User: The target is the metal-binding domain of a mycothiol-dependent maleylpyruvate isomerase-type protein from an Anaerolineaceae bacterium.

Target sequence: MATQREICAANSASCEELTHFVNSLNEKQLGTAMPAGWTVSGVLCHLVYWDFRAITLLKQWQSTGITPTPNDFDLVNEAMRPLLLAIEPQKAVTLVIDYAQQIDSLIESLPESFFNSVQETGKTVILNRGIHRHTHMSEIKAILGFKATEIAPDSHLEP

Starting minibinder, 65 residues: QTLLELSGIDFNKISKKDFDELVSYMEQEKHDEAIKKLRKNFKKARKLSKDAAEAILYRAAFGIH

Folding the sequences together gives this model.
Amino acid sequence: MATQREICAANSASCEELTHFVNSLNEKQLGTAMPAGWTVSGVLCHLVYWDFRAITLLKQWQSTGITPTPNDFDLVNEAMRPLLLAIEPQKAVTLVIDYAQQIDSLIESLPESFFNSVQETGKTVILNRGIHRHTHMSEIKAILGFKATEIAPDSHLEP
Amino acid sequence: QTLLELSGIDFNKISKKDFDELVSYMEQEKHDEAIKKLRKNFKKARKLSKDAAEAILYRAAFGIH
């Protein structure tokens, strides 16, 4: 199993990568349609929501003990989508960086024994924040074709 | 529809051993190795950009929604 130090270093690296990536996006890119009725900025807000949920969950577990969580991700995502899409695109950029930093700091601050207890549940994605960040950065890059704004885009997926 | 759904890739069509190896590569952040294995097992994956293949692998390997 990766140590708390190793996980925190990986989180810090992915947070820097996320920060650089989202700061590179212009207004047109942020408004670009993503699958399932999302926009690029909406997907950033999706990261914000799940970071805040992870913060809330970890704090509750520290207080009351580790408990099972519901497996209703699709319902939550569908219900949250219209609310998350209402957040202004530049605010989405600010929030995604802010909450990524907050969850990383929280995980760094966890007592080692509590960190290990969470890790032993097998809920690795809660502690390794890079998994979720890379999932959605890769999706956004795939949709945008991730070409420089000065270069003529070839931004679609291969058939 | 997610990129995974749009790709037409069905991970139920490979062995558990091959799927577990893909997951292992993703856990180790060996993205190029995971992509090579994905493209070897699925013809539809050979036309995906690296970014699209990576996104699909993250969702499949870690159950990301």

What is the site like?

Advisor: It is mostly helical. The binder's fourth helix lies along the target's I131 to A142, with binder R59 forming a salt bridge to E139, and its tail reaches the target's F73, D74 and N77. All structures and binding effects here are computed estimates, untested by experiment. Each candidate is compared with the template, the best design so far.

User: Does E54I/H65R make the binder bind better?

Advisor: No, predicted binding is far worse. In the template, binder E54 rests against the target's S138, while H65 touches F73 and hydrogen-bonds to D74 and N77. The candidate has no reliable docking position, so neither replacement can be singled out.

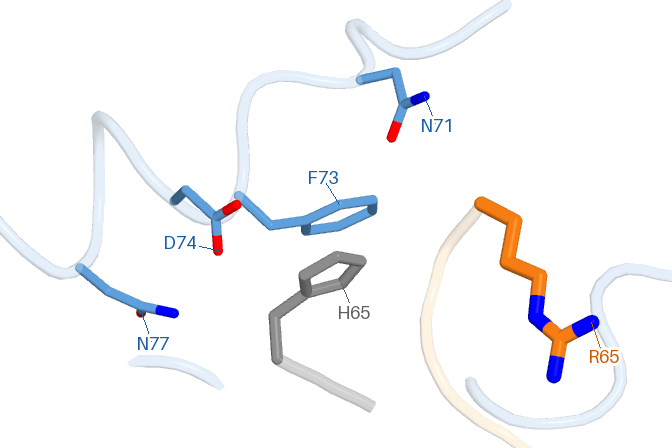
H65R overlaid on the template's pose near target F73, D74 and N77, with the old side chain gray, the new one orange and target residues blue. The close-ups each come from a single predicted structure, whose polar contacts are dashed; the text goes by what most predictions agree on, which may be fewer bonds.

User: Would K47V/I64Y compromise the binder's hold?

Advisor: Yes, the modeled hold weakens greatly. Binder position 47 makes no lasting contact either way. I64 lies against the target's I131 and T135, whereas Y64 meets V125 and H132. The ring may be too bulky for the original spot, though its effect is not isolated.

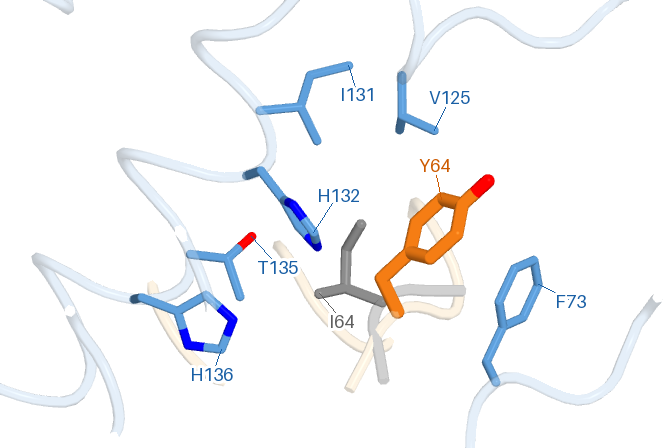
I64Y among target V125, I131, H132 and T135.

User: Label D51H/E54I/H65R as gain, loss or neutral.

Advisor: A large predicted loss. Binder D51 normally sits against the target's K141 and A142. Replacing it does not rescue the E54I/H65R pair, and the placement remains too uncertain to read new contacts.

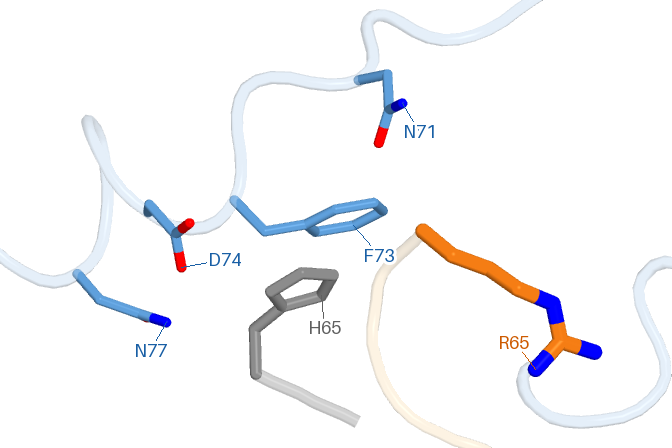
H65R superimposed on the template's pose beside target F73, D74 and N77.

User: Is L3K/R59S a help, a hindrance or neither?

Advisor: A major hindrance, as computed. Binder L3 and R59 both meet the target's E139. Serine is too short and uncharged to reproduce the salt bridge, and lysine gives up leucine's nonpolar shape. Either could matter, but no dependable complex emerges to tell.

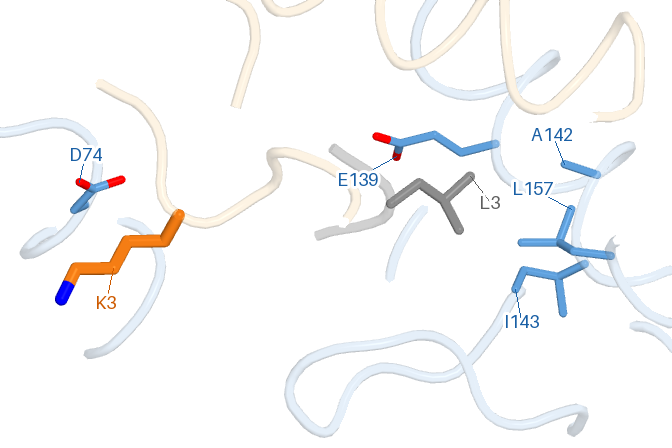
L3K laid onto the template's pose near target E139, A142 and I143.

User: Does D51H/E54I improve binding?

Advisor: Yes, predicted binding goes up, and this becomes the template. Binder H51 keeps the target's K141 and A142 and adds F146, I54 stays against S138, and K50 now reaches A148. A ring and a nonpolar branch may cover this patch better than two acids. Since the same pair fares badly alongside H65R, that arginine appears harmful in this background.

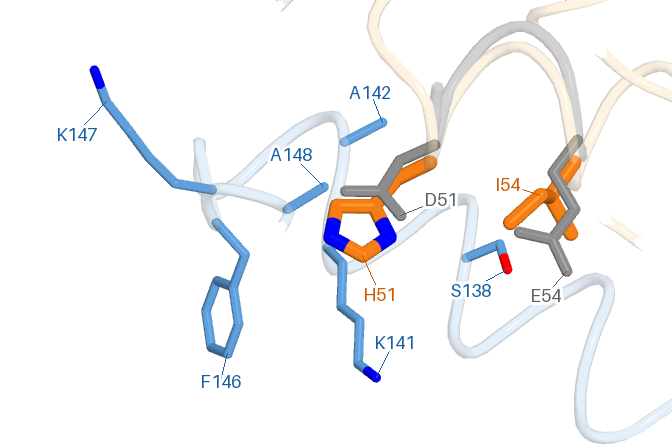
D51H and E54I beside target S138, K141, A142 and F146.

User: Is L6F/H51W likely to weaken the hold?

Advisor: Yes, a severe weakening is expected, with no trustworthy bound arrangement. Binder L6 has no persistent target contact, while H51 fits against the target's K141, A142 and F146. Tryptophan may overfill that space, although the larger residue at position 6 could also be responsible.

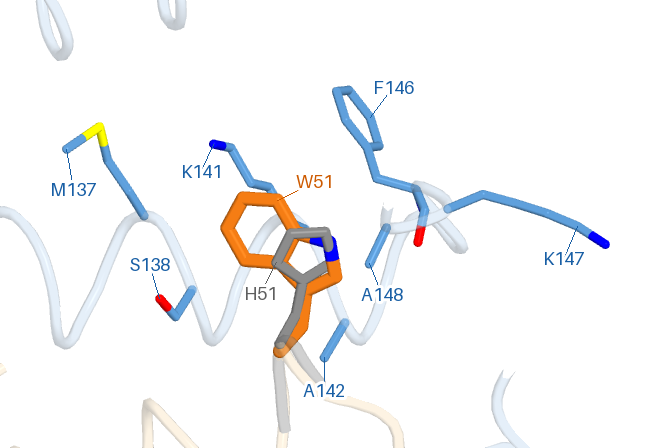
H51W overlaid on the template's pose near target K141, A142 and F146.

User: Gain, loss or neutral for R46P/R59M?

Advisor: A predicted gain, so both replacements enter the template. Binder loop position 46 stays clear of the target, though proline could stiffen the loop. M59 trades the salt bridge for packing against the target's T135 and E139. Binder F62 gains V125, and I64 shifts from V125 toward H132 and H136, while H65 loses F73. The salt bridge looks dispensable here, but the credit belongs to the pair.

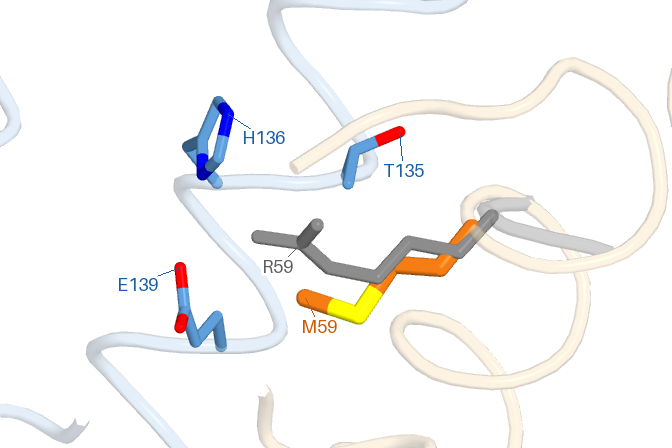
R59M beside target T135, H136 and E139.

User: What is your verdict on L3F/E27S/F62L?

Advisor: A serious hindrance in the predictions. In the template, binder L3 touches the target's E139, E27 grazes T124 and N128, and F62 covers V125 and I131. Leucine may cover that nonpolar patch less fully, but the candidate finds no convincing placement, leaving the cause open.

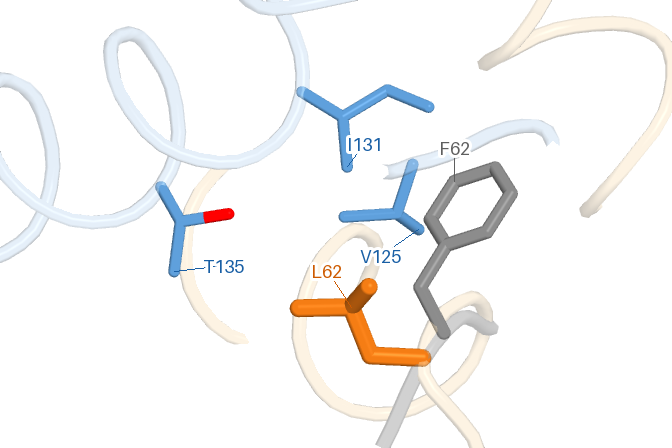
F62L superimposed on the template's pose near target V125, I131 and T135.

User: Does E29R/K50R/Y58L give better binding?

Advisor: No, computed binding drops sharply. Binder E29 only skims the target's A10 and H134, and K50 touches A148. Y58 spans I131, H134 and T135, so losing its broad ring is a plausible cost. With three replacements and uncertain docking, that remains an inference.

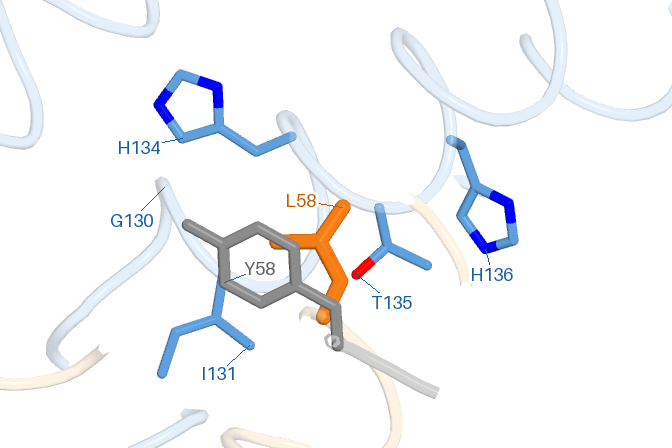
Y58L laid onto the template's pose beside target I131, H134 and T135.

User: Would K47E/K50I/I54L loosen the binder's grip?

Advisor: Yes, the predicted grip is far weaker. The candidate reverses a charge in a binder loop and alters K50 and I54, which meet the target's A148 and S138. It has no reliable bound position, and the old contacts do not explain so large a drop.

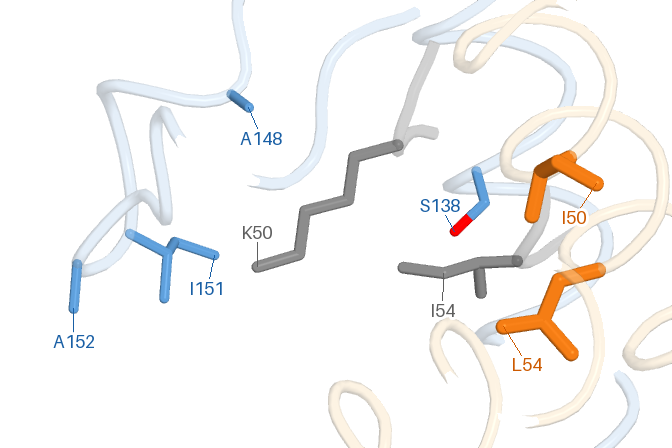
I54L and K50I overlaid on the template's pose near target S138, A148 and I151.

User: How would you label P46Y/F62E?

Advisor: A large predicted loss, without a credible complex. Binder F62 lies on the target's V125 and I131, nonpolar side chains that offer glutamate no charge partner. That mismatch is a reasonable suspect, though removing the loop proline may contribute.

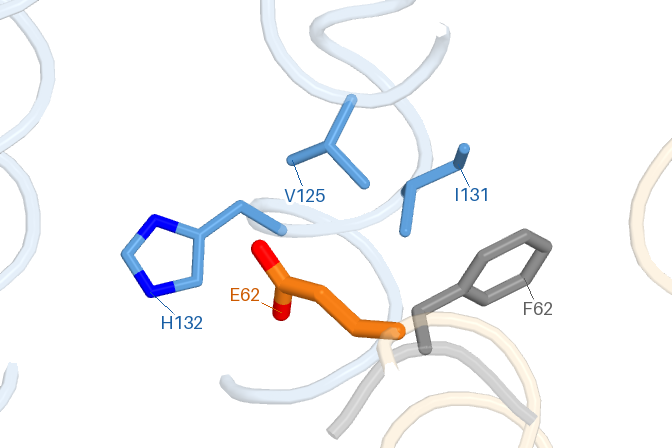
F62E superimposed on the template's pose near target V125, I131 and H132.

User: Does E29F/M59K help or hinder?

Advisor: Neither, really. Predicted binding is about the same, so the template stays. Binder F29 spreads across the target's N128, G130, I131 and H134, far beyond glutamate's light touch. K59 keeps T135 and forms a salt bridge with E139. Binder E27 and H31 also gain contacts, while L6 loses the target's P35 and I64 loses H136. These changes may offset one another.

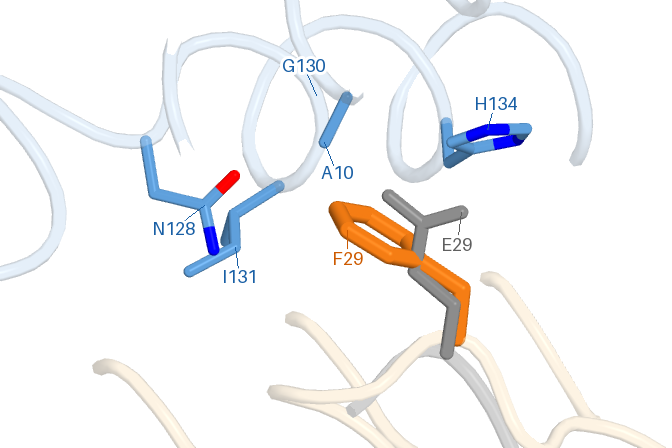
E29F beside target N128, G130, I131 and H134.

User: Does L6K/M59R/H65R make it bind better?

Advisor: Yes, modeled binding improves, making this the template. Binder K6 gives up leucine's contact with the target's P35, and R59 restores the E139 salt bridge. R65 turns histidine's hydrogen bond with D74 into a salt bridge, touches F73 and makes a backbone hydrogen bond with target H46. Binder E27 and E29 gain hydrogen bonds to N128 and H134, respectively, while I64 leaves H132 and H136.

Pairing both target acids with arginines plausibly helps. Yet the earlier H65R candidates also carry R59 and fare badly, so the outcome seems to depend on positions 6 or 46, in a way the contacts do not explain.

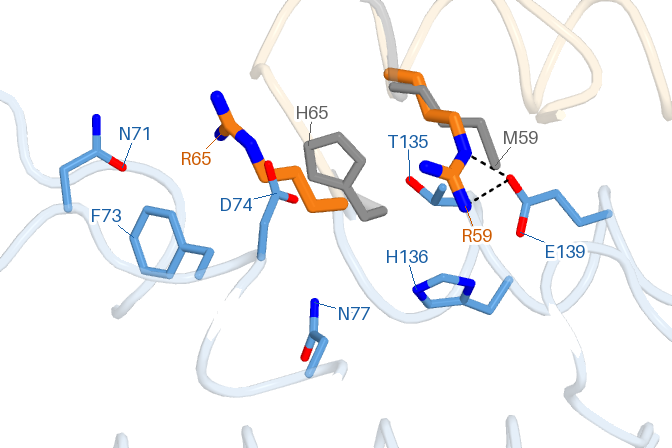
H65R and M59R near target F73, D74, T135 and E139.

User: Would E29Y/F62Y compromise the hold?

Advisor: Yes, the hold is expected to weaken. Binder Y29 loses glutamate's hydrogen bond to the target's H134, though it packs on N128, G130 and H134 and hydrogen-bonds to the first two. Y62 keeps V125 and I131 and adds T124, and I64 gains V125. The lost bond or a hydroxyl near the nonpolar patch might outweigh these additions.

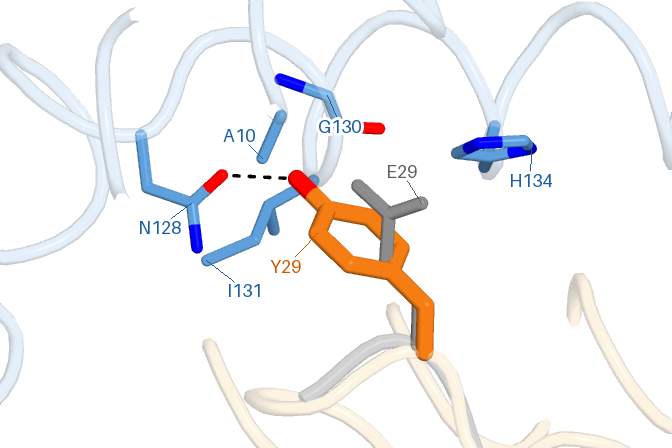
E29Y beside target N128, G130, I131 and H134.

User: Is I54T/R65E a gain, a loss or neutral?

Advisor: A large computed loss. Binder T54 still touches the target's S138, though H51 no longer does. E65 stays against F73, but loses the backbone bond to H46 and puts a negative charge beside D74 where the salt bridge was. Repulsion is a likely contributor, although the smaller residue at 54 may share the cost.

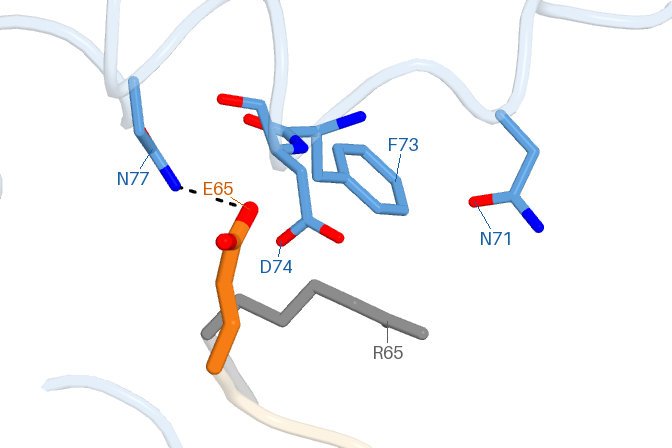
R65E near target F73, D74 and N77.

User: Your verdict on E29L/I35A/R65L?

Advisor: A major predicted hindrance, with no dependable docking. Leucines cannot reproduce binder E29's hydrogen bond to the target's H134 or R65's salt bridge to D74. Alanine also shortens binder I35, which touches target I151. Their separate effects are unknown.

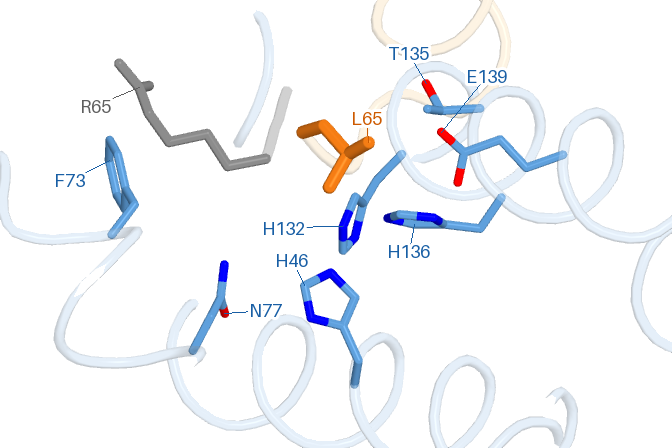
R65L overlaid on the template's pose near target H46, F73 and N77.

User: Which design comes out best overall?

Advisor: The one carrying L6K/R46P/D51H/E54I/H65R, with position 59 back at its original arginine. It is predicted to bind far better than the start, and its interface is modeled with confidence.

Final sequence: QTLLEKSGIDFNKISKKDFDELVSYMEQEKHDEAIKKLRKNFKKAPKLSKHAAIAILYRAAFGIR

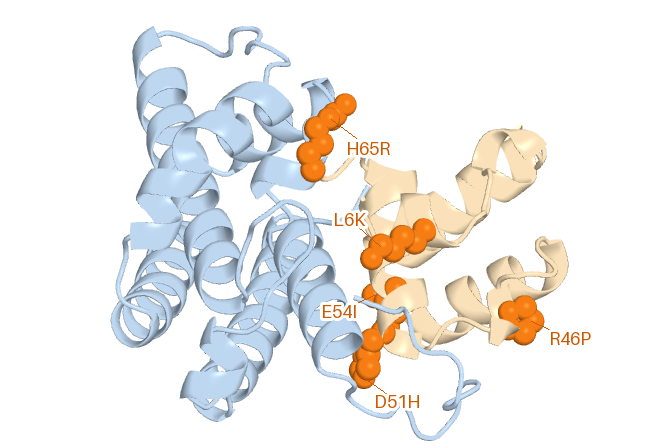
The whole final complex, with the target pale blue, the binder pale orange and side chains that differ from the start as orange spheres.

User: What does this target want from a binder?

Advisor: The predictions favor a nonpolar and aromatic core, with binder Y58, F62 and I64 covering the target's I131 and neighboring V125, H134 and T135. Further along, they favor binder H51 and I54 together against S138, K141, A142 and F146.

Binder position 59 suits a long side chain at the target's E139, with arginine, lysine and methionine all workable in some setting. Arginine at 65 pairs with target D74, but is favored only alongside L6K and R46P. At the edge, binder E27 and E29 supply hydrogen bonds to T124, N128 and H134.

The predictions argue against an acid at binder position 62 or 65, leucine at 58 or 62, serine at 59, and larger rings at 51 or 64. Each appears only with other replacements, so these cautions are provisional. Extra contacts alone, as with aromatic rings at 29, do not ensure better predicted binding.